User: The target is thioredoxin-dependent peroxiredoxin from Spiroplasma.

Target sequence: MNWKTKKYMLENSESKMLSELTGQKGLVLFFYPVANADHCAMELKAYEKKAMAINDKGYNVVGVSRDSVPEQEKFAKSCMINFSLISDSDLTLHNEFKVITSTEPAEEDRSTFILDNNLNVLHELRSVDTSSHIDEVIMKL

Starting nanobody, numbered sequentially along the chain: QVQLVESGGALVQPGGSLRLSCAASGFTFSKRNMRWYRQAPGKEREWVAGMWRDGSLTSYEDSVKGRFTISRDDARNTVYLQMNSLKPEDTAVYYCNVYVGRFYWGQGTQVTVSS

Here is the predicted structure of the unmutated complex.
Amino acid sequence: MNWKTKKYMLENSESKMLSELTGQKGLVLFFYPVANADHCAMELKAYEKKAMAINDKGYNVVGVSRDSVPEQEKFAKSCMINFSLISDSDLTLHNEFKVITSTEPAEEDRSTFILDNNLNVLHELRSVDTSSHIDEVIMKL
Amino acid sequence: QVQLVESGGALVQPGGSLRLSCAASGFTFSKRNMRWYRQAPGKEREWVAGMWRDGSLTSYEDSVKGRFTISRDDARNTVYLQMNSLKPEDTAVYYCNVYVGRFYWGQGTQVTVSS
């Protein structure tokens, strides 16, 4: 299935294509390894604090992990975030963006991608931490 | 269309109180999270308070905990921010915010805390 036309389950149980989640200019798509982990919560909260600045530049923010819809909803609530979280349980986006680093044990690279509103990748930030990469994302918008 | 209109901003002395309102329309209010942000002169807009869509959870930025209270009235499609013990550093334009497929913002209301 083409990853650009596939519908993905969100944390609120809605089903959307990525094109329905873009802003006026594009999308900031960030992958985090596991819902409800401390480092991932730090990243979500940091994106939430910057979400308006990102939106003012024409971009929406969307998080992605392999966790189930209920796990993603719990995570969104505990972090009080408003942007969407995708439950990529079949790994379609993980495989397309090549963020899987190991299958035994399953491991994912913390990565952020900046896409335009046609879903072309403009920038890739791989192996990022939670403390500084969001400022770099904003500089590239 | 989604519309948010903030009101209640004013000039107050330190230690005073204000209650901000945000009237919402164009979406099913009871099914959406509501949030308050603020932007002080020369600073980035920052999150202040949030309320989960079912009303069961509220959260606050550390500097306002114990002084500010977010609440909602689903019958009036309105979210409130009660601000007590106001300080000069609370001076900012206050915005309410909702996500309905994308982020929407109000025009903001000015709060000035000065003697």
């Amino acid at each position: 299935m083409n990853w650009k036309t596939k519908k993905y389950m969100l944390e609120n149980s809605e089903s959307k294509m990525l094109s329905e989640l873009t802003g006026q200019k594009g999308l900031v798509l960030f992958f985090y390894p596991v819902a409800n982990a401390d480092h991932c919560a730090m990243e979500l909260k940091a994106y939430e604090k910057k979400a308006m600045a990102i939106n003012d530049k024409g971009y929406n923010v969307v998080g992605v992990s392999r966790d189930s819809v209920p796990e993603q909803e719990k995570f969104a609530k505990s972090c009080m975030i408003n942007f969407s979280l995708i439950s990529d349980s079949d790994l379609t986006l993980h495989n397309e963006f090549k963020v899987i680093t190991s299958t035994e044990p399953a491991e994912e690279d913390r990565s952020t991608f900046i896409l335009d509103n046609n879903l072309n990748v403009l920038h890739e930030l791989r192996s990022v931490d939670t403390s500084s990469h969001i400022d770099e994302v904003i500089m590239k918008l | 269309q989604v519309q948010l209109v903030e009101s209640g901003g004013a000039l107050v002395q330190p230690g005073g109180s204000l209650r901000l309102s945000c009237a919402a329309s164009g979406f099913t209010f009871s099914k959406r999270n509501m949030r308050w942000y603020r932007q002080a002169p020369g600073k980035e807009r920052e999150w202040v308070a949030g309320m989960w869509r079912d009303g069961s959870l509220t959260s606050y930025e550390d500097s306002v905990k114990g002084r500010f209270t977010i609440s909602r009235d689903d019958a009036r499609n309105t979210v409130y921010l009660q601000m007590n013990s106001l300080k000069p550093e609370d001076t900012a334009v206050y915005y309410c915010n909702v996500y309905v497929g994308r982020f929407y913002w109000g025009q903001g209301t000015q709060v000035t805390v000065s003697s």

Model: All structures and binding effects here come from computer prediction, not from laboratory measurement.

User: The first round changes the binder's CDR2: Met51 to Phe and Arg53 to Asn. Met51 only grazes target Met80, while Arg53 forms a salt bridge with target Glu73. What happens?

Model: The variant scores far below the starting design, which remains the baseline. The model cannot place it reliably on the target. Asparagine has neither arginine's charge nor its reach, and phenylalanine may distort the loop, but the two effects cannot be separated.

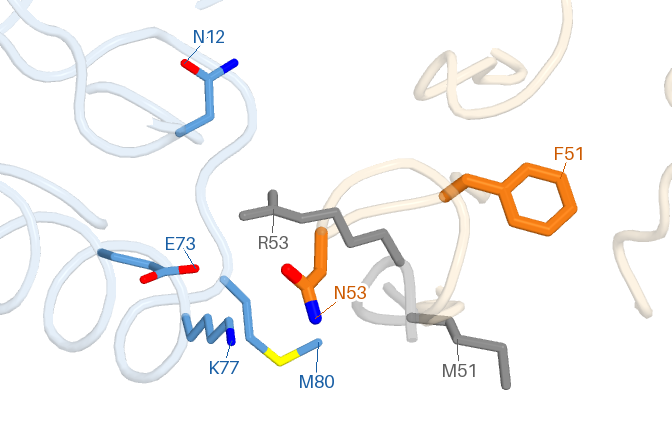
Arg53 to Asn and Met51 to Phe near target Glu73, Lys77 and Met80, with old side chains gray, new ones orange and target residues blue. In every panel, a dashed line is a polar contact in that particular model; some don't hold up in repeat predictions, and the text doesn't count them.

User: What about Asp54 to Leu? This CDR2 aspartate makes a salt bridge with target Lys77.

Model: Predicted affinity falls sharply, so the mutation is dropped. No dependable binding arrangement emerges. Leucine cannot pair with a positive charge, and it may also upset a turn that suits a small polar residue, so the missing bridge need not be the whole cause.

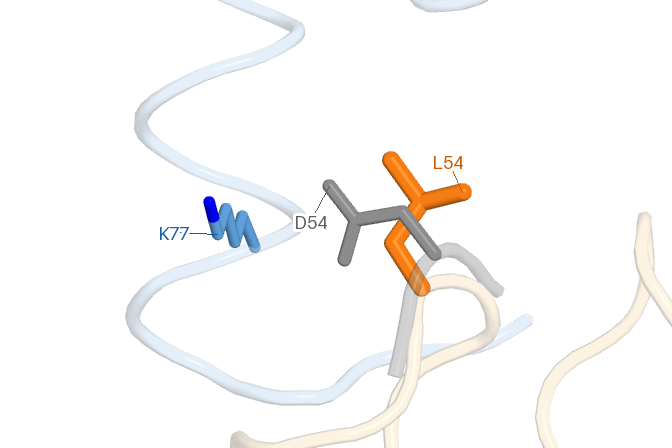
Asp54 to Leu beside target Lys77.

User: And Gly50 to Val, also in CDR2? The glycine only brushes target Met80.

Model: It scores level with the baseline and is not kept. Valine still makes only marginal contact with Met80, probably because it is too short to reach much further. Nearby, the hydrogen bond to target Asn82 passes from binder Asn33 to binder Arg35.

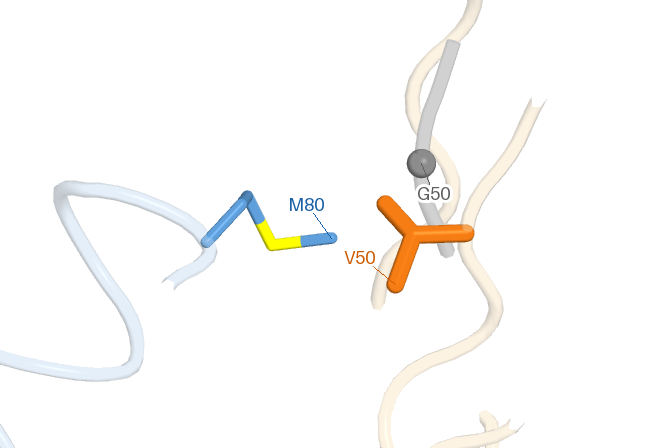
Gly50 to Val beside target Met80.

User: Suppose we combine Met51 to Pro with Arg53 to Thr, replacing the light touch on target Met80 and the bridge to target Glu73.

Model: This variant is much less likely to bind, by the model, and the baseline stands. Its position on the target is uncertain. Proline could disrupt the backbone leading into the loop, and threonine cannot form a salt bridge. Either or both may be responsible.

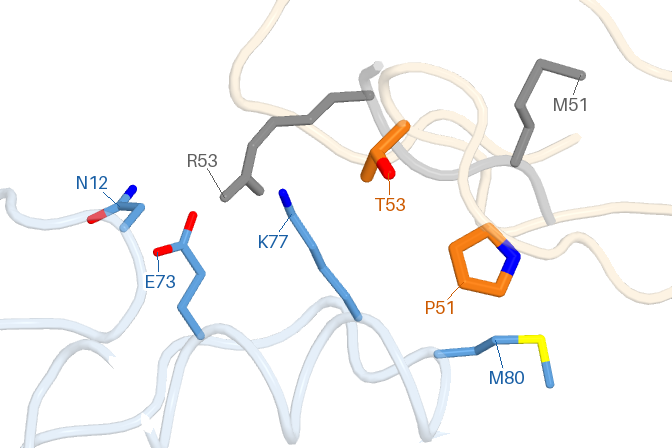
Arg53 to Thr and Met51 to Pro near target Glu73, Lys77 and Met80.

User: How does Trp52 to Gln fare? The CDR2 tryptophan rests against target Ala76, Lys77 and Met80.

Model: It underperforms badly in silico and is discarded, with no trustworthy complex to inspect. The likely reason is that a broad ring can cover alanine and the hydrocarbon portions of lysine and methionine, which a slim, polar glutamine does poorly.

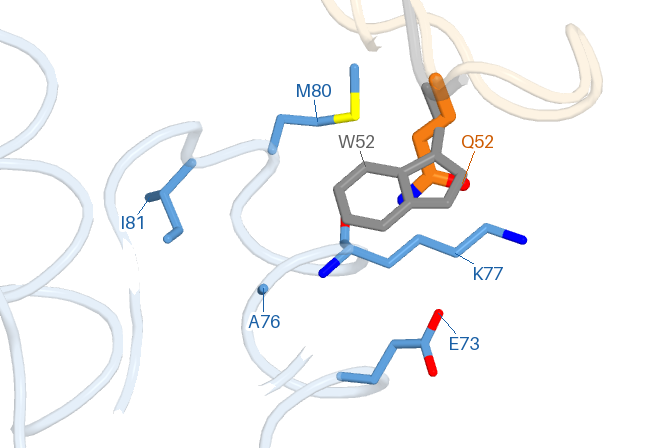
Trp52 to Gln, overlaid on the baseline's pose, near target Ala76, Lys77 and Met80.

User: This round pairs Ser56 to Ala in CDR2 with Phe103 to Tyr in CDR3. The serine hydrogen-bonds to target Lys77, and the phenylalanine lies against target Ala51, Asn55 and Asn82.

Model: Predicted affinity is essentially unchanged, and neither mutation carries forward. Ala56 has no lasting contact with the target, while Tyr103 keeps the same neighbors as phenylalanine. The serine's hydrogen bond seems dispensable and the added hydroxyl tolerated, though opposing effects could be canceling.

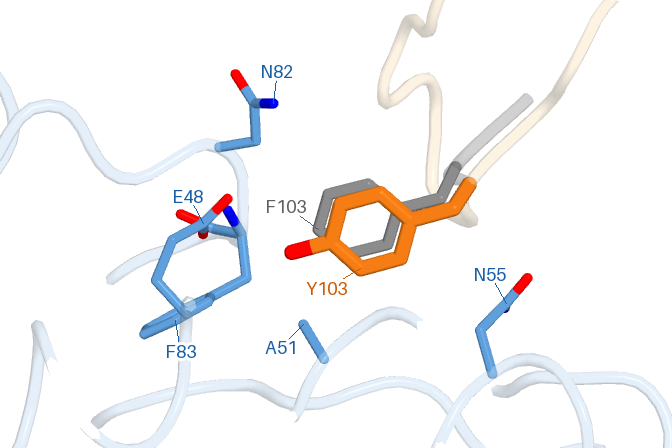
Phe103 to Tyr near target Ala51, Asn55 and Asn82.

User: What comes of Gly101 to Pro with Arg102 to Phe? Both CDR3 residues make only glancing contact with target Asn60.

Model: The pair outperforms the baseline in silico, and both mutations are adopted. Pro101 makes a backbone hydrogen bond to Asn60, and Phe102 settles against target Gly23, Asn55 and Asn60, although binder Trp52 loses contact with target Met80. Proline may steady the loop while the ring covers surface that arginine left unused. Neither can be credited alone.

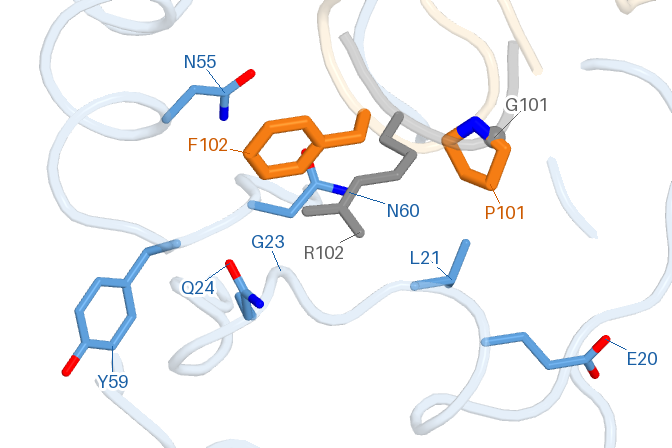
Arg102 to Phe and Gly101 to Pro near target Gly23, Asn55 and Asn60.

User: Now take Arg53 to Lys with Pro101 to Ala. In this baseline, Arg53 leans on target Asn12 as well as bridging to Glu73, and Pro101 has its backbone bond to target Asn60.

Model: The result is expected to be a weaker binder, so Arg53 and Pro101 stay. Lys53 preserves the salt bridge but loses Asn12, and Ala101 preserves the backbone bond. Arginine's flat tip may offer packing that charge alone cannot replace, or alanine may loosen CDR3. This round does not distinguish them.

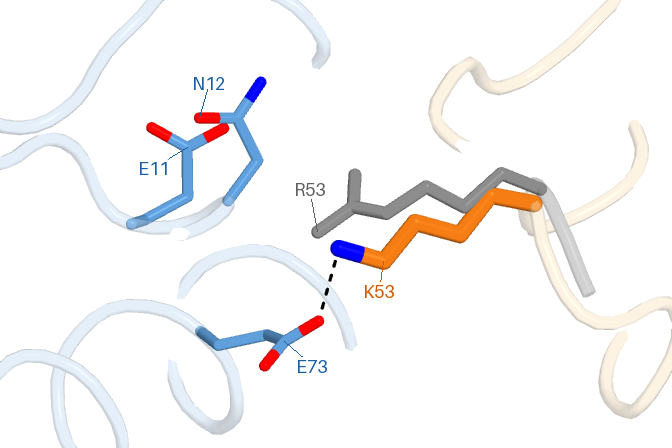
Arg53 to Lys near target Glu11, Asn12 and Glu73.

User: What does Tyr99 to Leu do? This CDR3 tyrosine hydrogen-bonds to target Asn60 and Ser84, and nestles against them, Asn82 and Phe83.

Model: The variant scores about the same, and the baseline keeps its tyrosine. Leu99 retains only the packing with Asn82 and Phe83. Binder Phe103 loses those residues and its backbone bond to target Asn55, while binder Trp52 regains target Met80. Hydrophobic bulk may be what matters most at position 99, but the contacts do not fully explain why these losses cost so little.

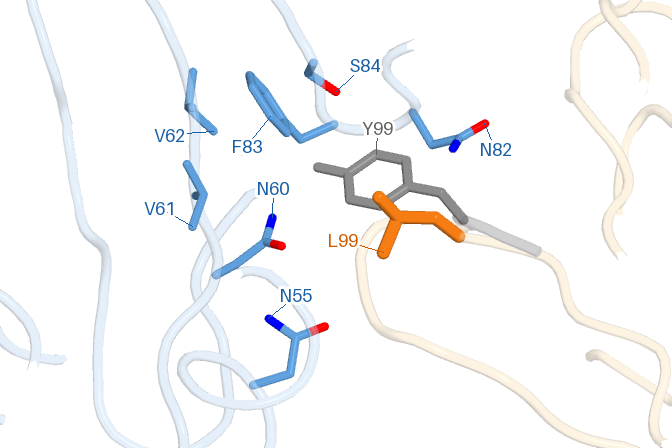
Tyr99 to Leu near target Asn60, Asn82, Phe83 and Ser84.

User: And Pro101 to Val on its own, where proline has the backbone bond to target Asn60?

Model: Predicted affinity rises, and Val101 joins the baseline. In place of the backbone bond, valine presses against target Leu21 and Asn60. Its branched hydrophobic side chain plausibly suits the leucine better than proline's ring does.

Other contacts shift too. Binder Lys31 gains a hydrogen bond to the backbone of target Asn12, and Phe102 trades target Asn60 for Gly58. Binder Tyr99 loses its bond to target Ser84, and Phe103 comes away from target Asn82.

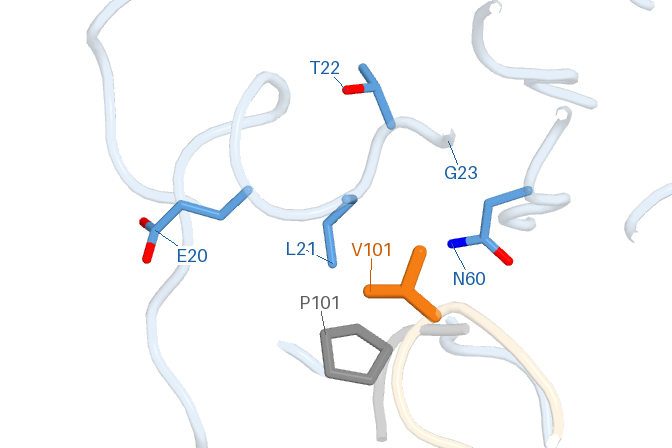
Pro101 to Val near target Leu21 and Asn60.

User: How about Gly50 to Phe? At this stage the glycine has no consistent contact with the target.

Model: The design is more likely to bind, by the model, and becomes the baseline. Phe50 reaches target Met80, and binder Ser59 now meets it too. Aromatic rings pair well with methionine, and this one probably spans a gap that valine could not. The bridge from binder Asp54 to target Lys77 disappears, which suggests it is not essential here.

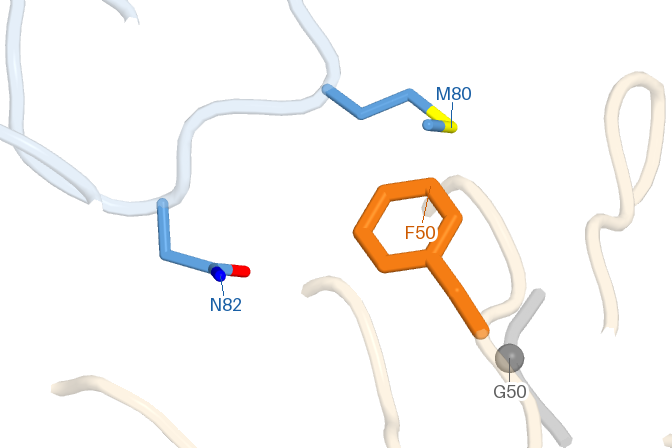
Gly50 to Phe near target Met80 and Asn82.

User: Consider Phe103 to Trp. The phenylalanine now sits against target Ala51 and Met52, with a backbone hydrogen bond to Asn55.

Model: That is expected to be a far weaker binder, and Phe103 stays. Tryptophan contacts target Glu48, Ala51, Asn55 and Asn82, but gives up Met52 and the backbone bond. Binder Lys31 also loses its hold on target Asn12 and Glu14, and Val101 loses target Asn60. Since tyrosine seemed tolerated earlier, the wider double ring may be forcing the nanobody out of register along this helix.

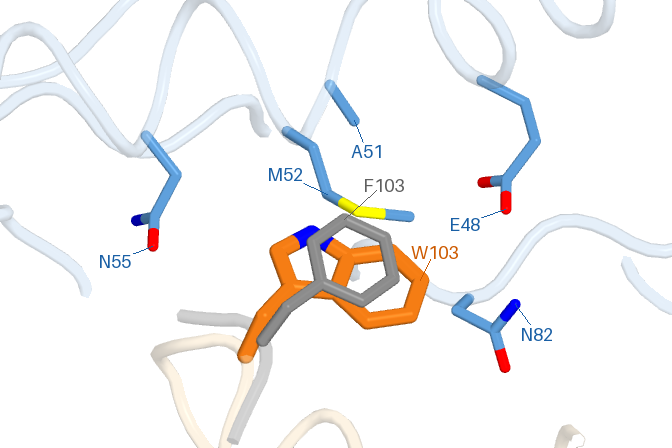
Phe103 to Trp near target Glu48, Ala51, Met52, Asn55 and Asn82.

User: What if Phe102 to Leu is tried? Its ring covers target Gly23, Asn55 and Gly58.

Model: It performs on a par with the baseline in silico and is not adopted. Leu102 keeps only Asn55, and binder Tyr37 loses contact with target Met52. A smaller hydrophobic side chain appears sufficient, so the ring's extra coverage of the glycines may add little.

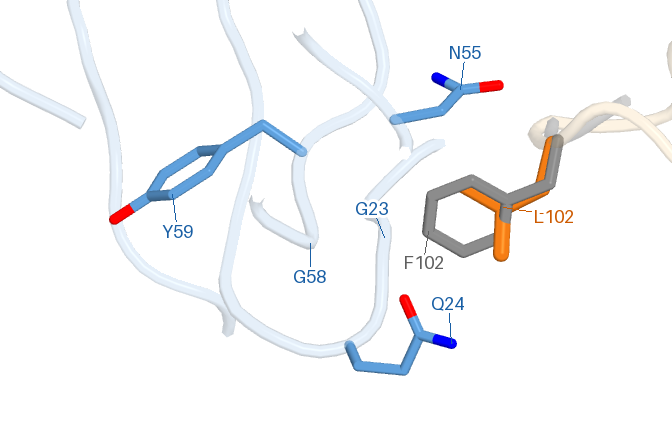
Phe102 to Leu near target Gly23, Asn55 and Gly58.

User: And Arg35 to Gln in CDR1? The arginine forms a salt bridge with target Glu48 and lies against target Asn82.

Model: This scores above the baseline and replaces it. Gln35 has no salt bridge and hardly reaches Asn82. However, binder Tyr99 gains a hydrogen bond to target Asn55 and Phe103 regains target Asn82, while Tyr37 loses target Met52. Glutamine's own contacts do not explain the gain. Perhaps the shorter side chain lets CDR3 settle, or burying arginine's charge costs more than the bridge repays.

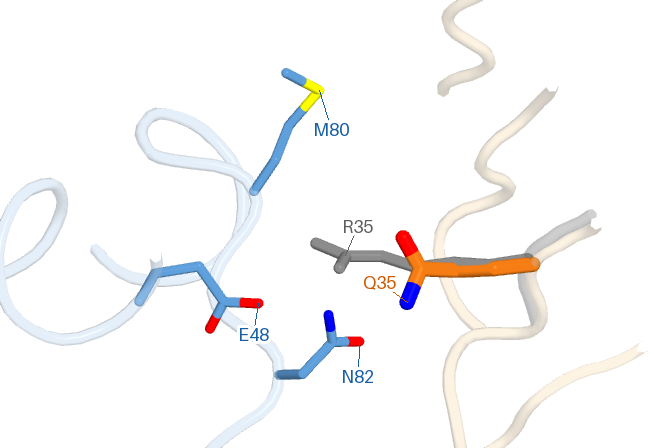
Arg35 to Gln near target Glu48, Met80 and Asn82.

User: What happens with Phe50 to Gly, where the ring currently rests on target Met80?

Model: Predicted affinity falls, so Phe50 is retained. Glycine has no stable target contact. Binder Ser59 loses Met80, Arg53 loses a hydrogen bond to the backbone of target Glu11, and Phe103 loses target Asn82. Binder Trp52 returns to Met80 and Asp54 bridges to target Lys77 again, but these evidently fail to compensate. The reversal supports the idea that the ring fills a useful space.

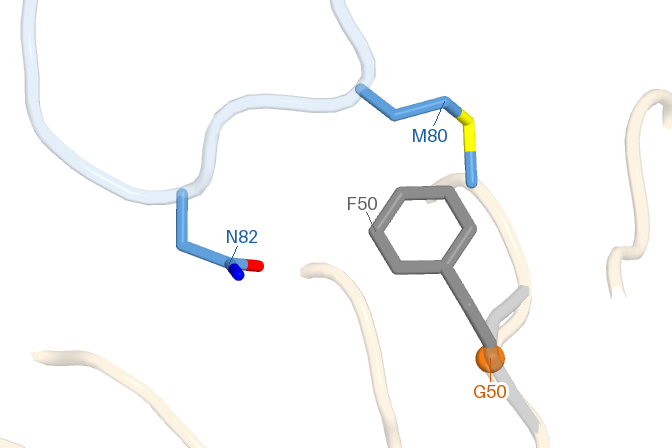
Phe50 to Gly near target Met80 and Asn82.

User: Which design comes out best overall?

Model: It is the one carrying Arg35 to Gln, Gly50 to Phe, Gly101 to Val and Arg102 to Phe. It is expected to be a much stronger binder than the starting nanobody, and its interface is predicted with confidence.

Final sequence: QVQLVESGGALVQPGGSLRLSCAASGFTFSKRNMQWYRQAPGKEREWVAFMWRDGSLTSYEDSVKGRFTISRDDARNTVYLQMNSLKPEDTAVYYCNVYVVFFYWGQGTQVTVSS

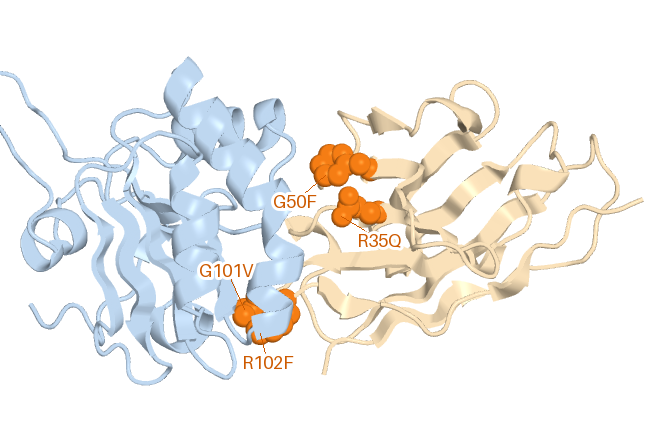
The whole final complex, with the target pale blue, the binder pale orange and the side chains that differ from the start as orange spheres.

User: So what does this target want from a binder?

Model: The predictions favor hydrophobic coverage of two areas. In CDR2, that means Trp52 over target Ala76 and Lys77, and a large side chain such as Phe50 against target Met80, helped by binder Leu57. In CDR3, it means Val101 against target Leu21 and Asn60, phenylalanine or leucine at 102 beside target Asn55, and tyrosine or leucine at 99 over target Asn82 and Phe83. Position 103 suits a single aromatic ring along the helix bearing target Ala51 and Met52.

Among polar residues, the predictions favor keeping Arg53, which pairs with target Glu11 and Glu73, although it is never changed alone. Binder Lys31, Arg32 and Asn33 add contacts to target Asn12, Glu14 and Asn82, but their importance is untested. At position 35, neutral glutamine is preferred despite the lost salt bridge.

The changes to avoid, by the model, are tryptophan at 103, glutamine at 52, leucine at 54, glycine at 50, and replacing Met51 and Arg53 together.